The target is an integrase from Streptomyces: MRFHPFPDDLVTAQRSWTATYEELAHPHATSTTLLRRRLLRLSVQLHFHPYWAHPRPAAGRAELRQLVREQRASRGRTA

The starting binder is a nanobody, numbered sequentially along its chain: QVQLQESGGGLVQAGGSLRLSCAASGNIFSIDAMGWYRQAPGKEREFVAGILRADGYYADSVKGRFTISRDNAKNTVYLQMNSLKPEDTAVYYCAAMTRGGNFLYWGQGTQVTVSS

Predicted complex (target, then binder):
Amino acid sequence: MRFHPFPDDLVTAQRSWTATYEELAHPHATSTTLLRRRLLRLSVQLHFHPYWAHPRPAAGRAELRQLVREQRASRGRTA
Amino acid sequence: QVQLQESGGGLVQAGGSLRLSCAASGNIFSIDAMGWYRQAPGKEREFVAGILRADGYYADSVKGRFTISRDNAKNTVYLQMNSLKPEDTAVYYCAAMTRGGNFLYWGQGTQVTVSS
């Protein structure tokens, strides 16, 4: 079992960001205005989350991205 | 490694306008995002507006009244505050996140007081 120090809302925001980014990257993307607005909102949330208010030696933004990448890889991408 | 200095706060009557400035210095080319927070007495610091590249995002309470913008030549971010309300009274803080950074840099804050 893997433990992480990140708040649940921060992990959810990162997961949503990654899914939105991948959806925009497909040539079949629809509703791209809505997706770009969502990506902006999530990007602001990720950059300005209170978790980053002081230094945290255990885990940073790269570790957050890696955690979400690992979660997505274990679920597959072709469904 | 990044320093932020706010200016432009003051006393204004309800319905008035103010323009806040936040000048960045130090390792400015590493800055990915800049934004504004505010803290009213006895309350937690709350997000007001943020800018990534040219795109701004706003808290619901300020949408349509506040505009965030950036002057890259001066390394300065602005918050244009229109139709000010007494509820906007707070210390306004500039914040920045660097590329690859894991914490926010903060300015010292500038007081905005909106009288009825």

All the structures and outcomes described here are computed predictions, evaluated at the binding interface, and none is measured.

The first design carries N102D and F103L in the binder's CDR3 loop, and it is predicted to bind more weakly than the starting sequence. Asn102 lies against target Gly60 and hydrogen bonds to the backbone of target Arg61, whereas Asp102 only rests against target Ala62. Phe103 meets target Pro55, but the smaller leucine finds no lasting partner. The binder also shifts and loses other CDR3 contacts, which suggests that the loop's residues support one another. The starting sequence remains the parent sequence, the best so far and the one on which new mutations are made.

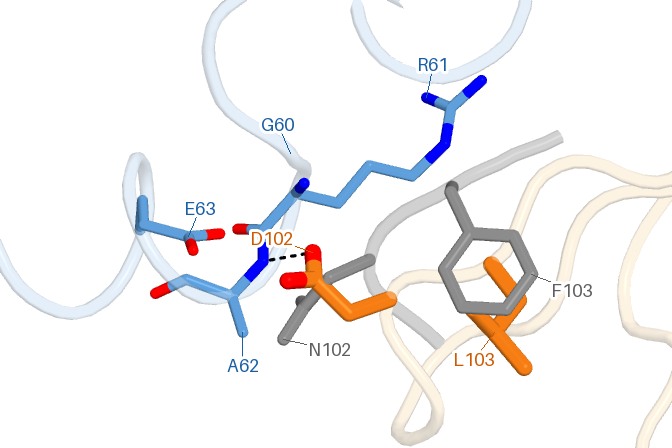
N102D and F103L near target Gly60 to Glu63, with the old binder laid onto the new pose, old side chains in gray, new ones in orange and target residues in blue. Only one of the repeated predictions is pictured each time, with dashes for its possible hydrogen bonds; only those that persist from model to model count as bonds in the text.

Combining D32Y in CDR1 with G101E in CDR3 gives what is expected to be a weaker binder. In the parent sequence, Asp32 grazes target His47, and the backbone of Gly101 hydrogen bonds to target Arg61. The mutant cannot be placed reliably on the target, so its contacts are unknown. Glycine may allow a loop shape that glutamate disfavors, but either mutation could be responsible, and both are dropped.

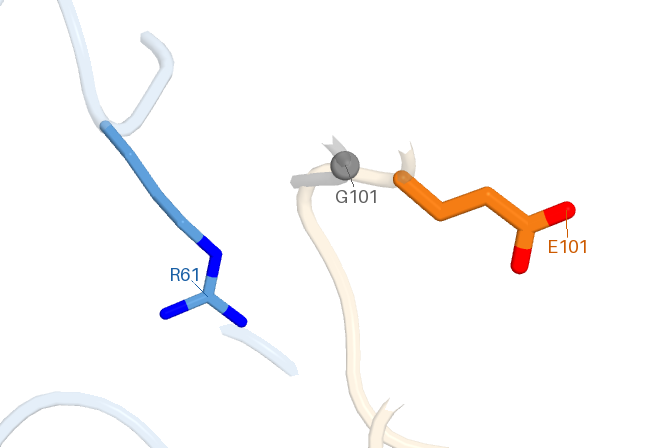
G101E beside target Arg61.

With A33F in CDR1 and G56E in CDR2, the nanobody is predicted to bind far more weakly. Its Ala33 sits against target His47 and Phe48, while Gly56 only brushes target Leu40. No dependable complex emerges for the mutant. A phenyl ring may be too large for a space that suits a methyl group, and a glutamate has little to offer a leucine. Neither mutation is kept.

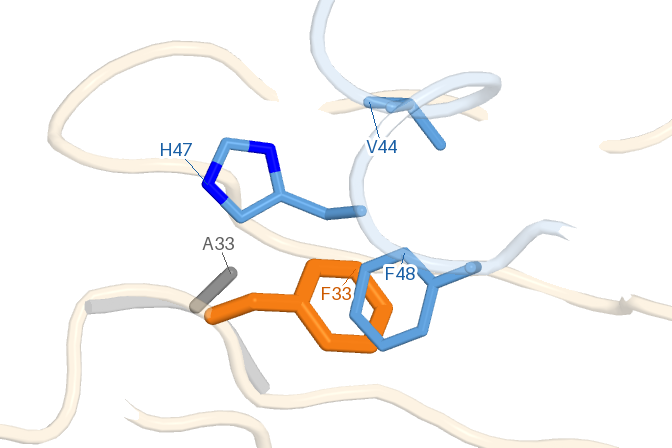
A33F laid onto the parent's pose, with target Val44, His47 and Phe48.

The next design joins G56D to the CDR3 mutations M97S and L104D, and it is expected to be a much weaker binder. In the parent sequence, Met97 touches target His47, Trp52 and Arg61. Leu104 lies against target Phe48 and Trp52 and shares a backbone hydrogen bond with the latter. The mutant's placement is uncertain, but it plausibly suffers from giving up nonpolar surface beside aromatic rings while adding charges that are costly to remove from water. The parent sequence stands.

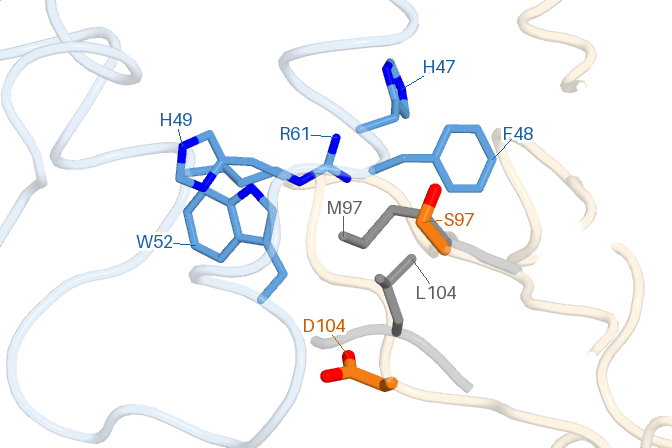
L104D and M97S laid onto the parent's pose, among target His47, Phe48, His49, Trp52 and Arg61.

Y57L in CDR2, together with L104Q, is predicted to make the nanobody bind more tightly. Tyr57 contacts target Arg41 and Val44, whereas Leu57 contacts Val44 and Phe48. Gln104 trades leucine's nonpolar contacts for hydrogen bonding to both the backbone of target Trp52 and target Arg61, a role suited to an amide that can donate and accept. As the pose shifts, binder Tyr37 moves from target Phe48 to Ala53, and binder Asn102 gains a backbone-to-backbone hydrogen bond with target Arg61. The gain cannot be assigned to either mutation alone, and both enter the parent sequence.

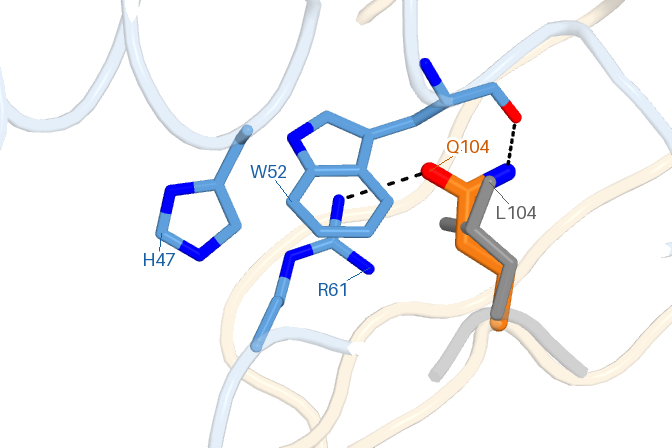
L104Q with target His47, Trp52 and Arg61, the old binder laid onto the new pose.

Adding L52I and A54D in CDR2, along with M97I, yields a design expected to be a stronger binder. Binder Leu52 touches target Ser43 and Val44, while Ile52 reaches Val44, His47 and Phe48. Ile97 keeps methionine's contacts with target His47 and Arg61 and adds Phe48. The branched side chains may fit this helical face more snugly, and the backbone of binder Gly101 also gains a hydrogen bond to target Arg65. Position 54 has no stable contact before or after, so its contribution is unclear. All three mutations are carried forward.

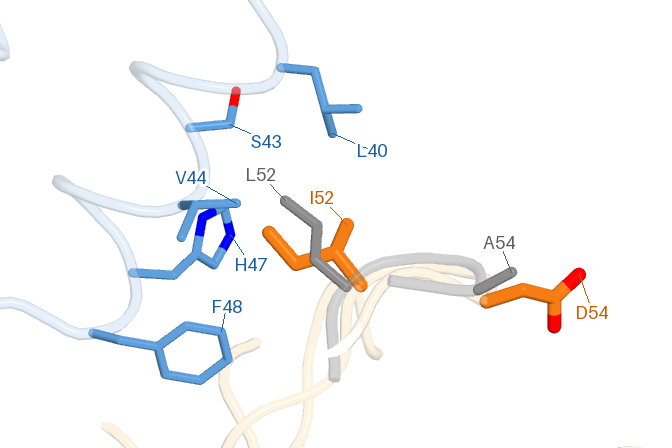
L52I and A54D, shown with target Leu40, Ser43, Val44, His47 and Phe48.

A design with G35F in CDR1 and G101Y and N102D in CDR3 is predicted to bind more weakly. The nanobody adopts a different pose, in which Phe35 meets target Leu40 and Val44, Tyr101 hydrogen bonds to target Trp17 and Ser43, and Asp102 forms a salt bridge with target Arg65. These contacts look attractive, but they replace the hydrogen bonds from Gly101 to target Arg65 and from Asn102 to the backbone of target Arg61 and Ala62. The exchange appears to be a poor one, and the parent sequence is retained.

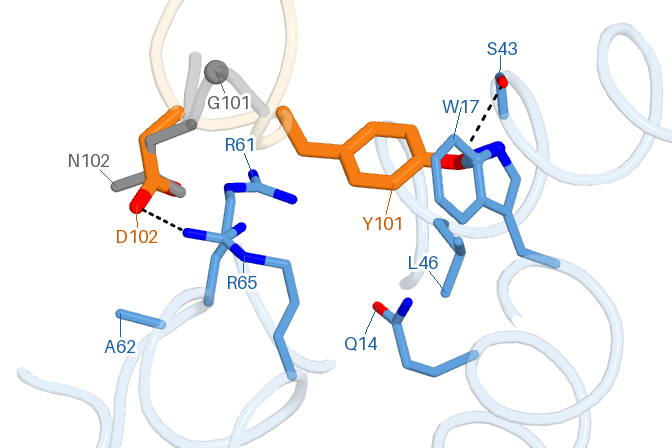
G101Y and N102D with target residues including Trp17, Ser43, Arg61 and Arg65, the old binder laid onto the new pose.

G50V in CDR2, paired with Q104H, is expected to give a far weaker binder. Gly50 sits just within reach of target Phe48, where a valine might cause crowding. Histidine is more rigid than glutamine and may be unable to reproduce its hydrogen bonds to target Trp52 and Arg61. Both ideas remain conjecture, because the mutant has no trustworthy position on the target. The pair is discarded.

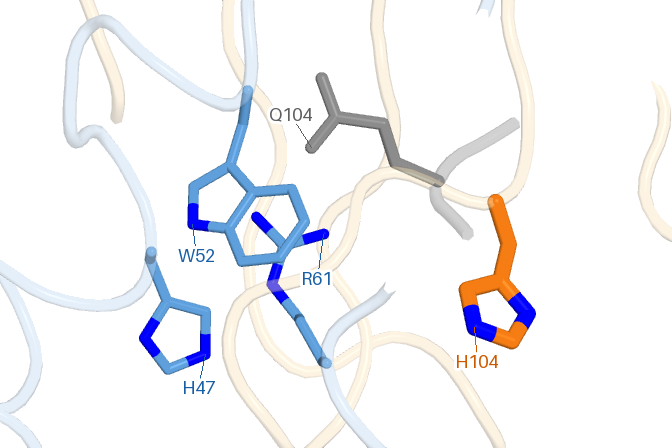
Q104H laid onto the parent's pose, near target His47, Trp52 and Arg61.

When I51P in CDR2 accompanies N102I, the design is predicted to bind much more weakly. Binder Ile51 has only a glancing contact with target Phe48, but proline removes a backbone hydrogen bond donor and could distort the nanobody itself. Isoleucine lacks the polar side chain that Asn102 presents to the backbone of target Arg61 and Ala62. The modelled complex is too uncertain to distinguish these effects, and the parent sequence is unchanged.

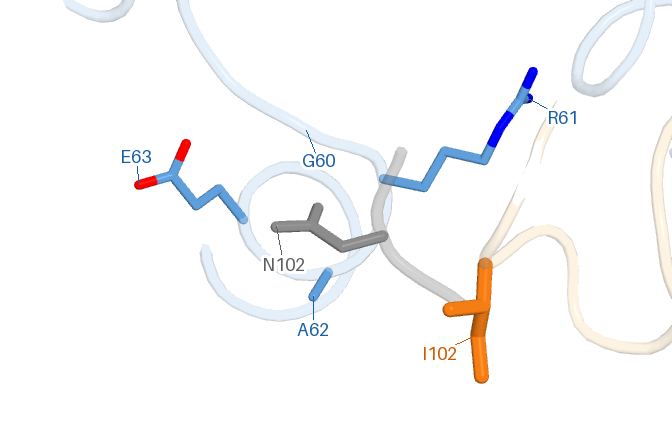
N102I beside target Gly60, Arg61, Ala62 and Glu63.

The design bearing G35Y and F103W is expected to be a much weaker binder. Where Gly35 scarcely reaches target Phe48, Tyr35 presses against it and hydrogen bonds to target His47, but the nanobody now sits differently. Phe103 rests on the target loop at Pro57, Ala59 and Gly60, whereas Trp103 has no consistent contact. The added bulk may be incompatible with the parent's pose. Neither mutation is adopted.

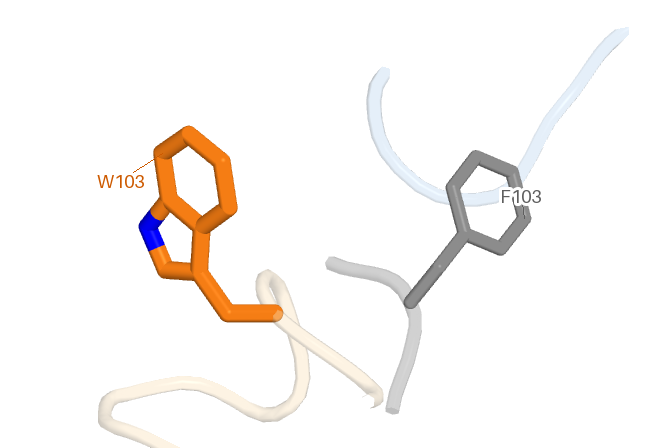
F103W, with the old binder laid onto the new pose and no target residue near enough to draw.

Next, L57Y restores the original tyrosine alongside N102S, and the design is predicted to bind more tightly. Tyr57 keeps leucine's contact with target Val44 but not that with Phe48. Ser102 preserves the contacts of Asn102 with target Gly60 and Ala62 and its hydrogen bonds to the backbone of Arg61 and Ala62, and it adds a hydrogen bond to target Glu63. A small hydroxyl side chain seems to suit this spot, although the tyrosine may also contribute. This design becomes the parent sequence.

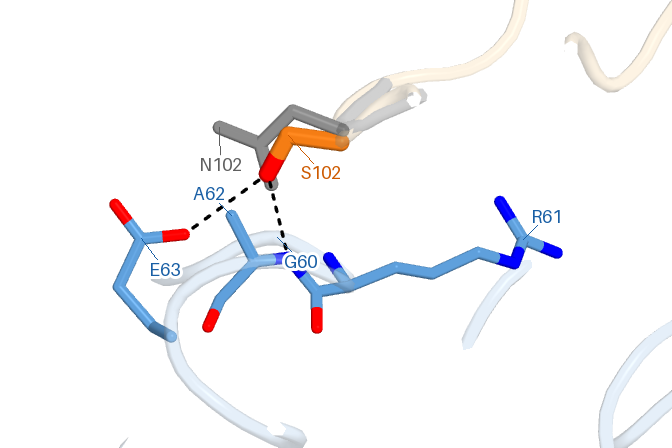
N102S with target Gly60, Arg61, Ala62 and Glu63.

Y57H, I97D and S102I together are expected to make a far weaker binder. All three alter contacting residues: Tyr57 at target Val44, Ile97 at target His47 and Arg61, and Ser102 along target Gly60 to Glu63. No reliable arrangement is found for the mutant. Placing a charge at a nonpolar contact and a hydrocarbon at a hydrogen bonding site probably mismatches both, and the mutations are set aside.

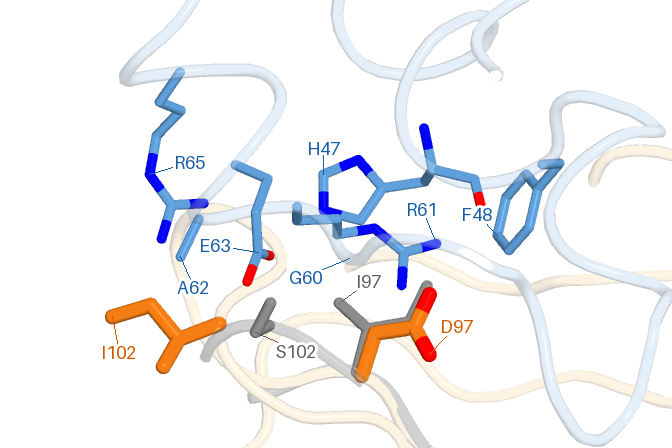
S102I and I97D laid onto the parent's pose, with target His47, Phe48, Gly60 to Glu63 and Arg65.

With I97A and F103S, the design is predicted to bind far more weakly. Ala97 only skims target His47 and loses isoleucine's contact with Arg61, while Ser103 leaves the target loop that phenylalanine covers. Binder Asp32 gains a hydrogen bond to target His47, but Gly101 and Ser102 lose backbone hydrogen bonds to target Arg65 and Arg61, respectively. The larger side chains may therefore hold CDR3 in position for its polar contacts, and the parent sequence keeps them.

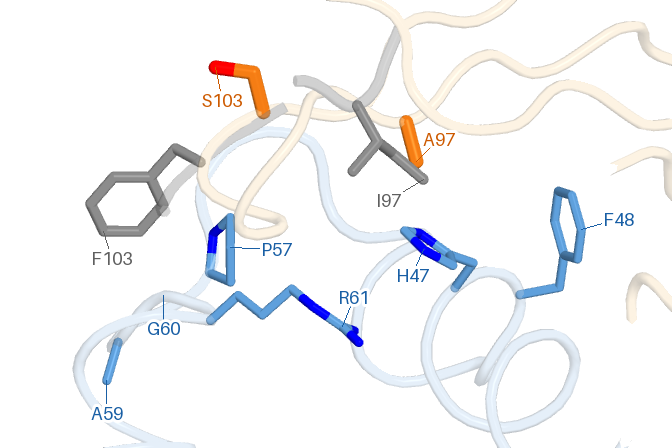
I97A and F103S among target His47, Phe48, Pro57, Ala59, Gly60 and Arg61.

Pairing A33D with S102I is expected to produce a much weaker binder. Asp33 hydrogen bonds to target His47 but gives up alanine's close fit against His47 and Phe48. Ile102 makes only marginal contact with target Arg61, Ala62 and Arg65, with none of serine's hydrogen bonds. CDR2 picks up contacts at target Leu40 and Ser43, apparently too little to offset the loosening of CDR3. Both mutations are rejected.

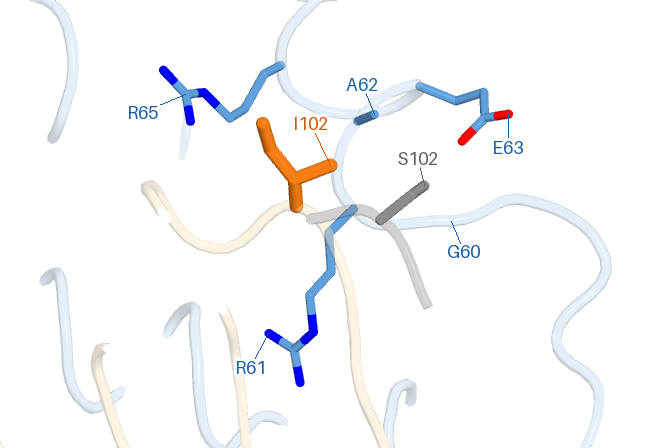
S102I near target Gly60 to Glu63 and Arg65.

The design with I52F and Q104S is predicted to bind about as tightly as the parent sequence. Binder Phe52 retains target His47 and Phe48 and exchanges Val44 for Leu40 and Ser43. Ser104 keeps the hydrogen bond to target Arg61 but loses the one to the backbone of target Trp52. Elsewhere, binder Asp32 and Ser102 gain hydrogen bonds to target His47 and Arg61, respectively. Gains and losses may cancel, and the parent sequence stays as it is.

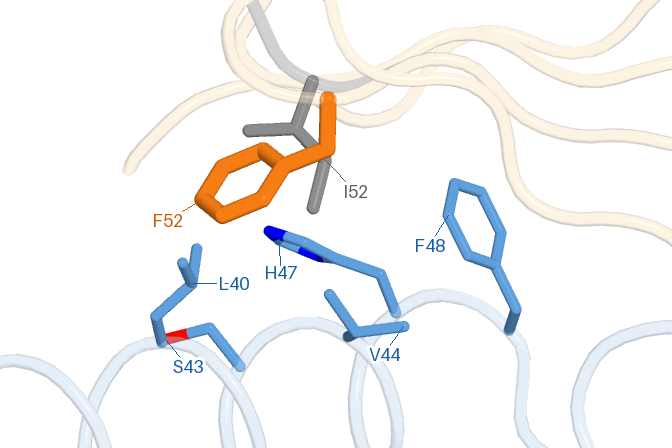
I52F with target Leu40, Ser43, Val44, His47 and Phe48.

A33D combined with G100L in CDR3 is expected to give a far weaker binder. In the parent sequence, Ala33 nestles against target His47 and Phe48, and the backbone of Gly100 hydrogen bonds to target Arg65. The mutant cannot be positioned with confidence. A charge beside the target's phenyl ring may be unfavorable, and leucine may restrict the loop's shape. Neither mutation is carried forward.

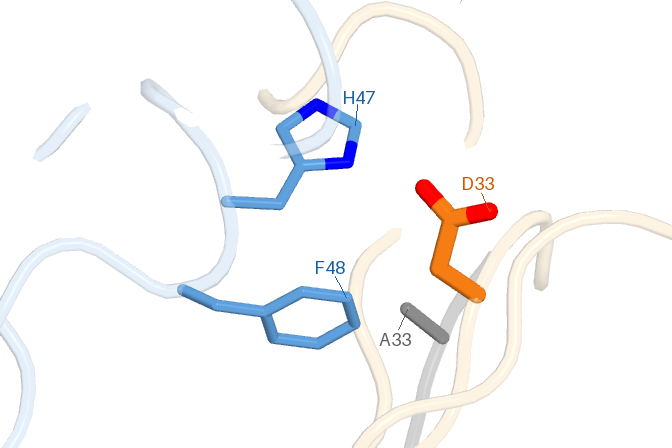
A33D beside target His47 and Phe48.

The best design overall differs from the start by L52I, A54D, M97I, N102S and L104Q. Its interface is modelled with confidence, and it is predicted to bind far more tightly than the starting nanobody.

Its sequence is: QVQLQESGGGLVQAGGSLRLSCAASGNIFSIDAMGWYRQAPGKEREFVAGIIRDDGYYADSVKGRFTISRDNAKNTVYLQMNSLKPEDTAVYYCAAITRGGSFQYWGQGTQVTVSS

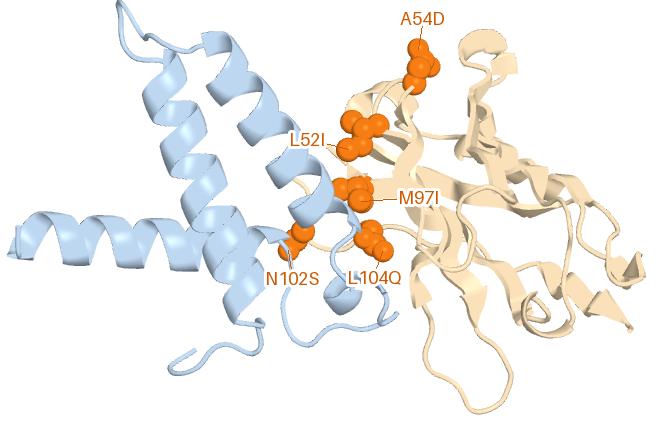
The whole final complex, with the target in pale blue, the binder in pale orange and the side chains that differ from the start as orange spheres.

The predictions favor a binder that covers the target's helical patch of Val44, His47 and Phe48 with largely nonpolar side chains. On the binder, this means a small alanine at 33, the framework Phe47, isoleucine at 52 and 97, and tyrosine at 57. There seems to be some latitude, since phenylalanine at 52 and leucine at 57 each appear in a design that matches or improves on its parent sequence.

Along the target's Gly60 to Arg65, the predictions favor small binder residues that hydrogen bond, often through the backbone: glycine at 100 and 101 and serine at 102. Beside them, binder Phe103 covers the target loop around Pro57, and a neutral polar residue at 104 reaches target Arg61, with glutamine also engaging the backbone of target Trp52. The binder's framework residues Tyr37, Arg45 and Trp106 complete the interface around target Ala53 and Pro55.

Predicted binding is weaker in designs that add bulk at binder positions 33, 35, 50, 100 or 101, put aspartate at 33, 97, 102 or 104, shrink 97, place isoleucine at 102 or proline at 51, or replace Phe103. These mutations all come in combinations, so each warning is an inference. Taken together, the predictions favor keeping the nonpolar patch and the CDR3 hydrogen bonds engaged at once over new contacts that cost either one.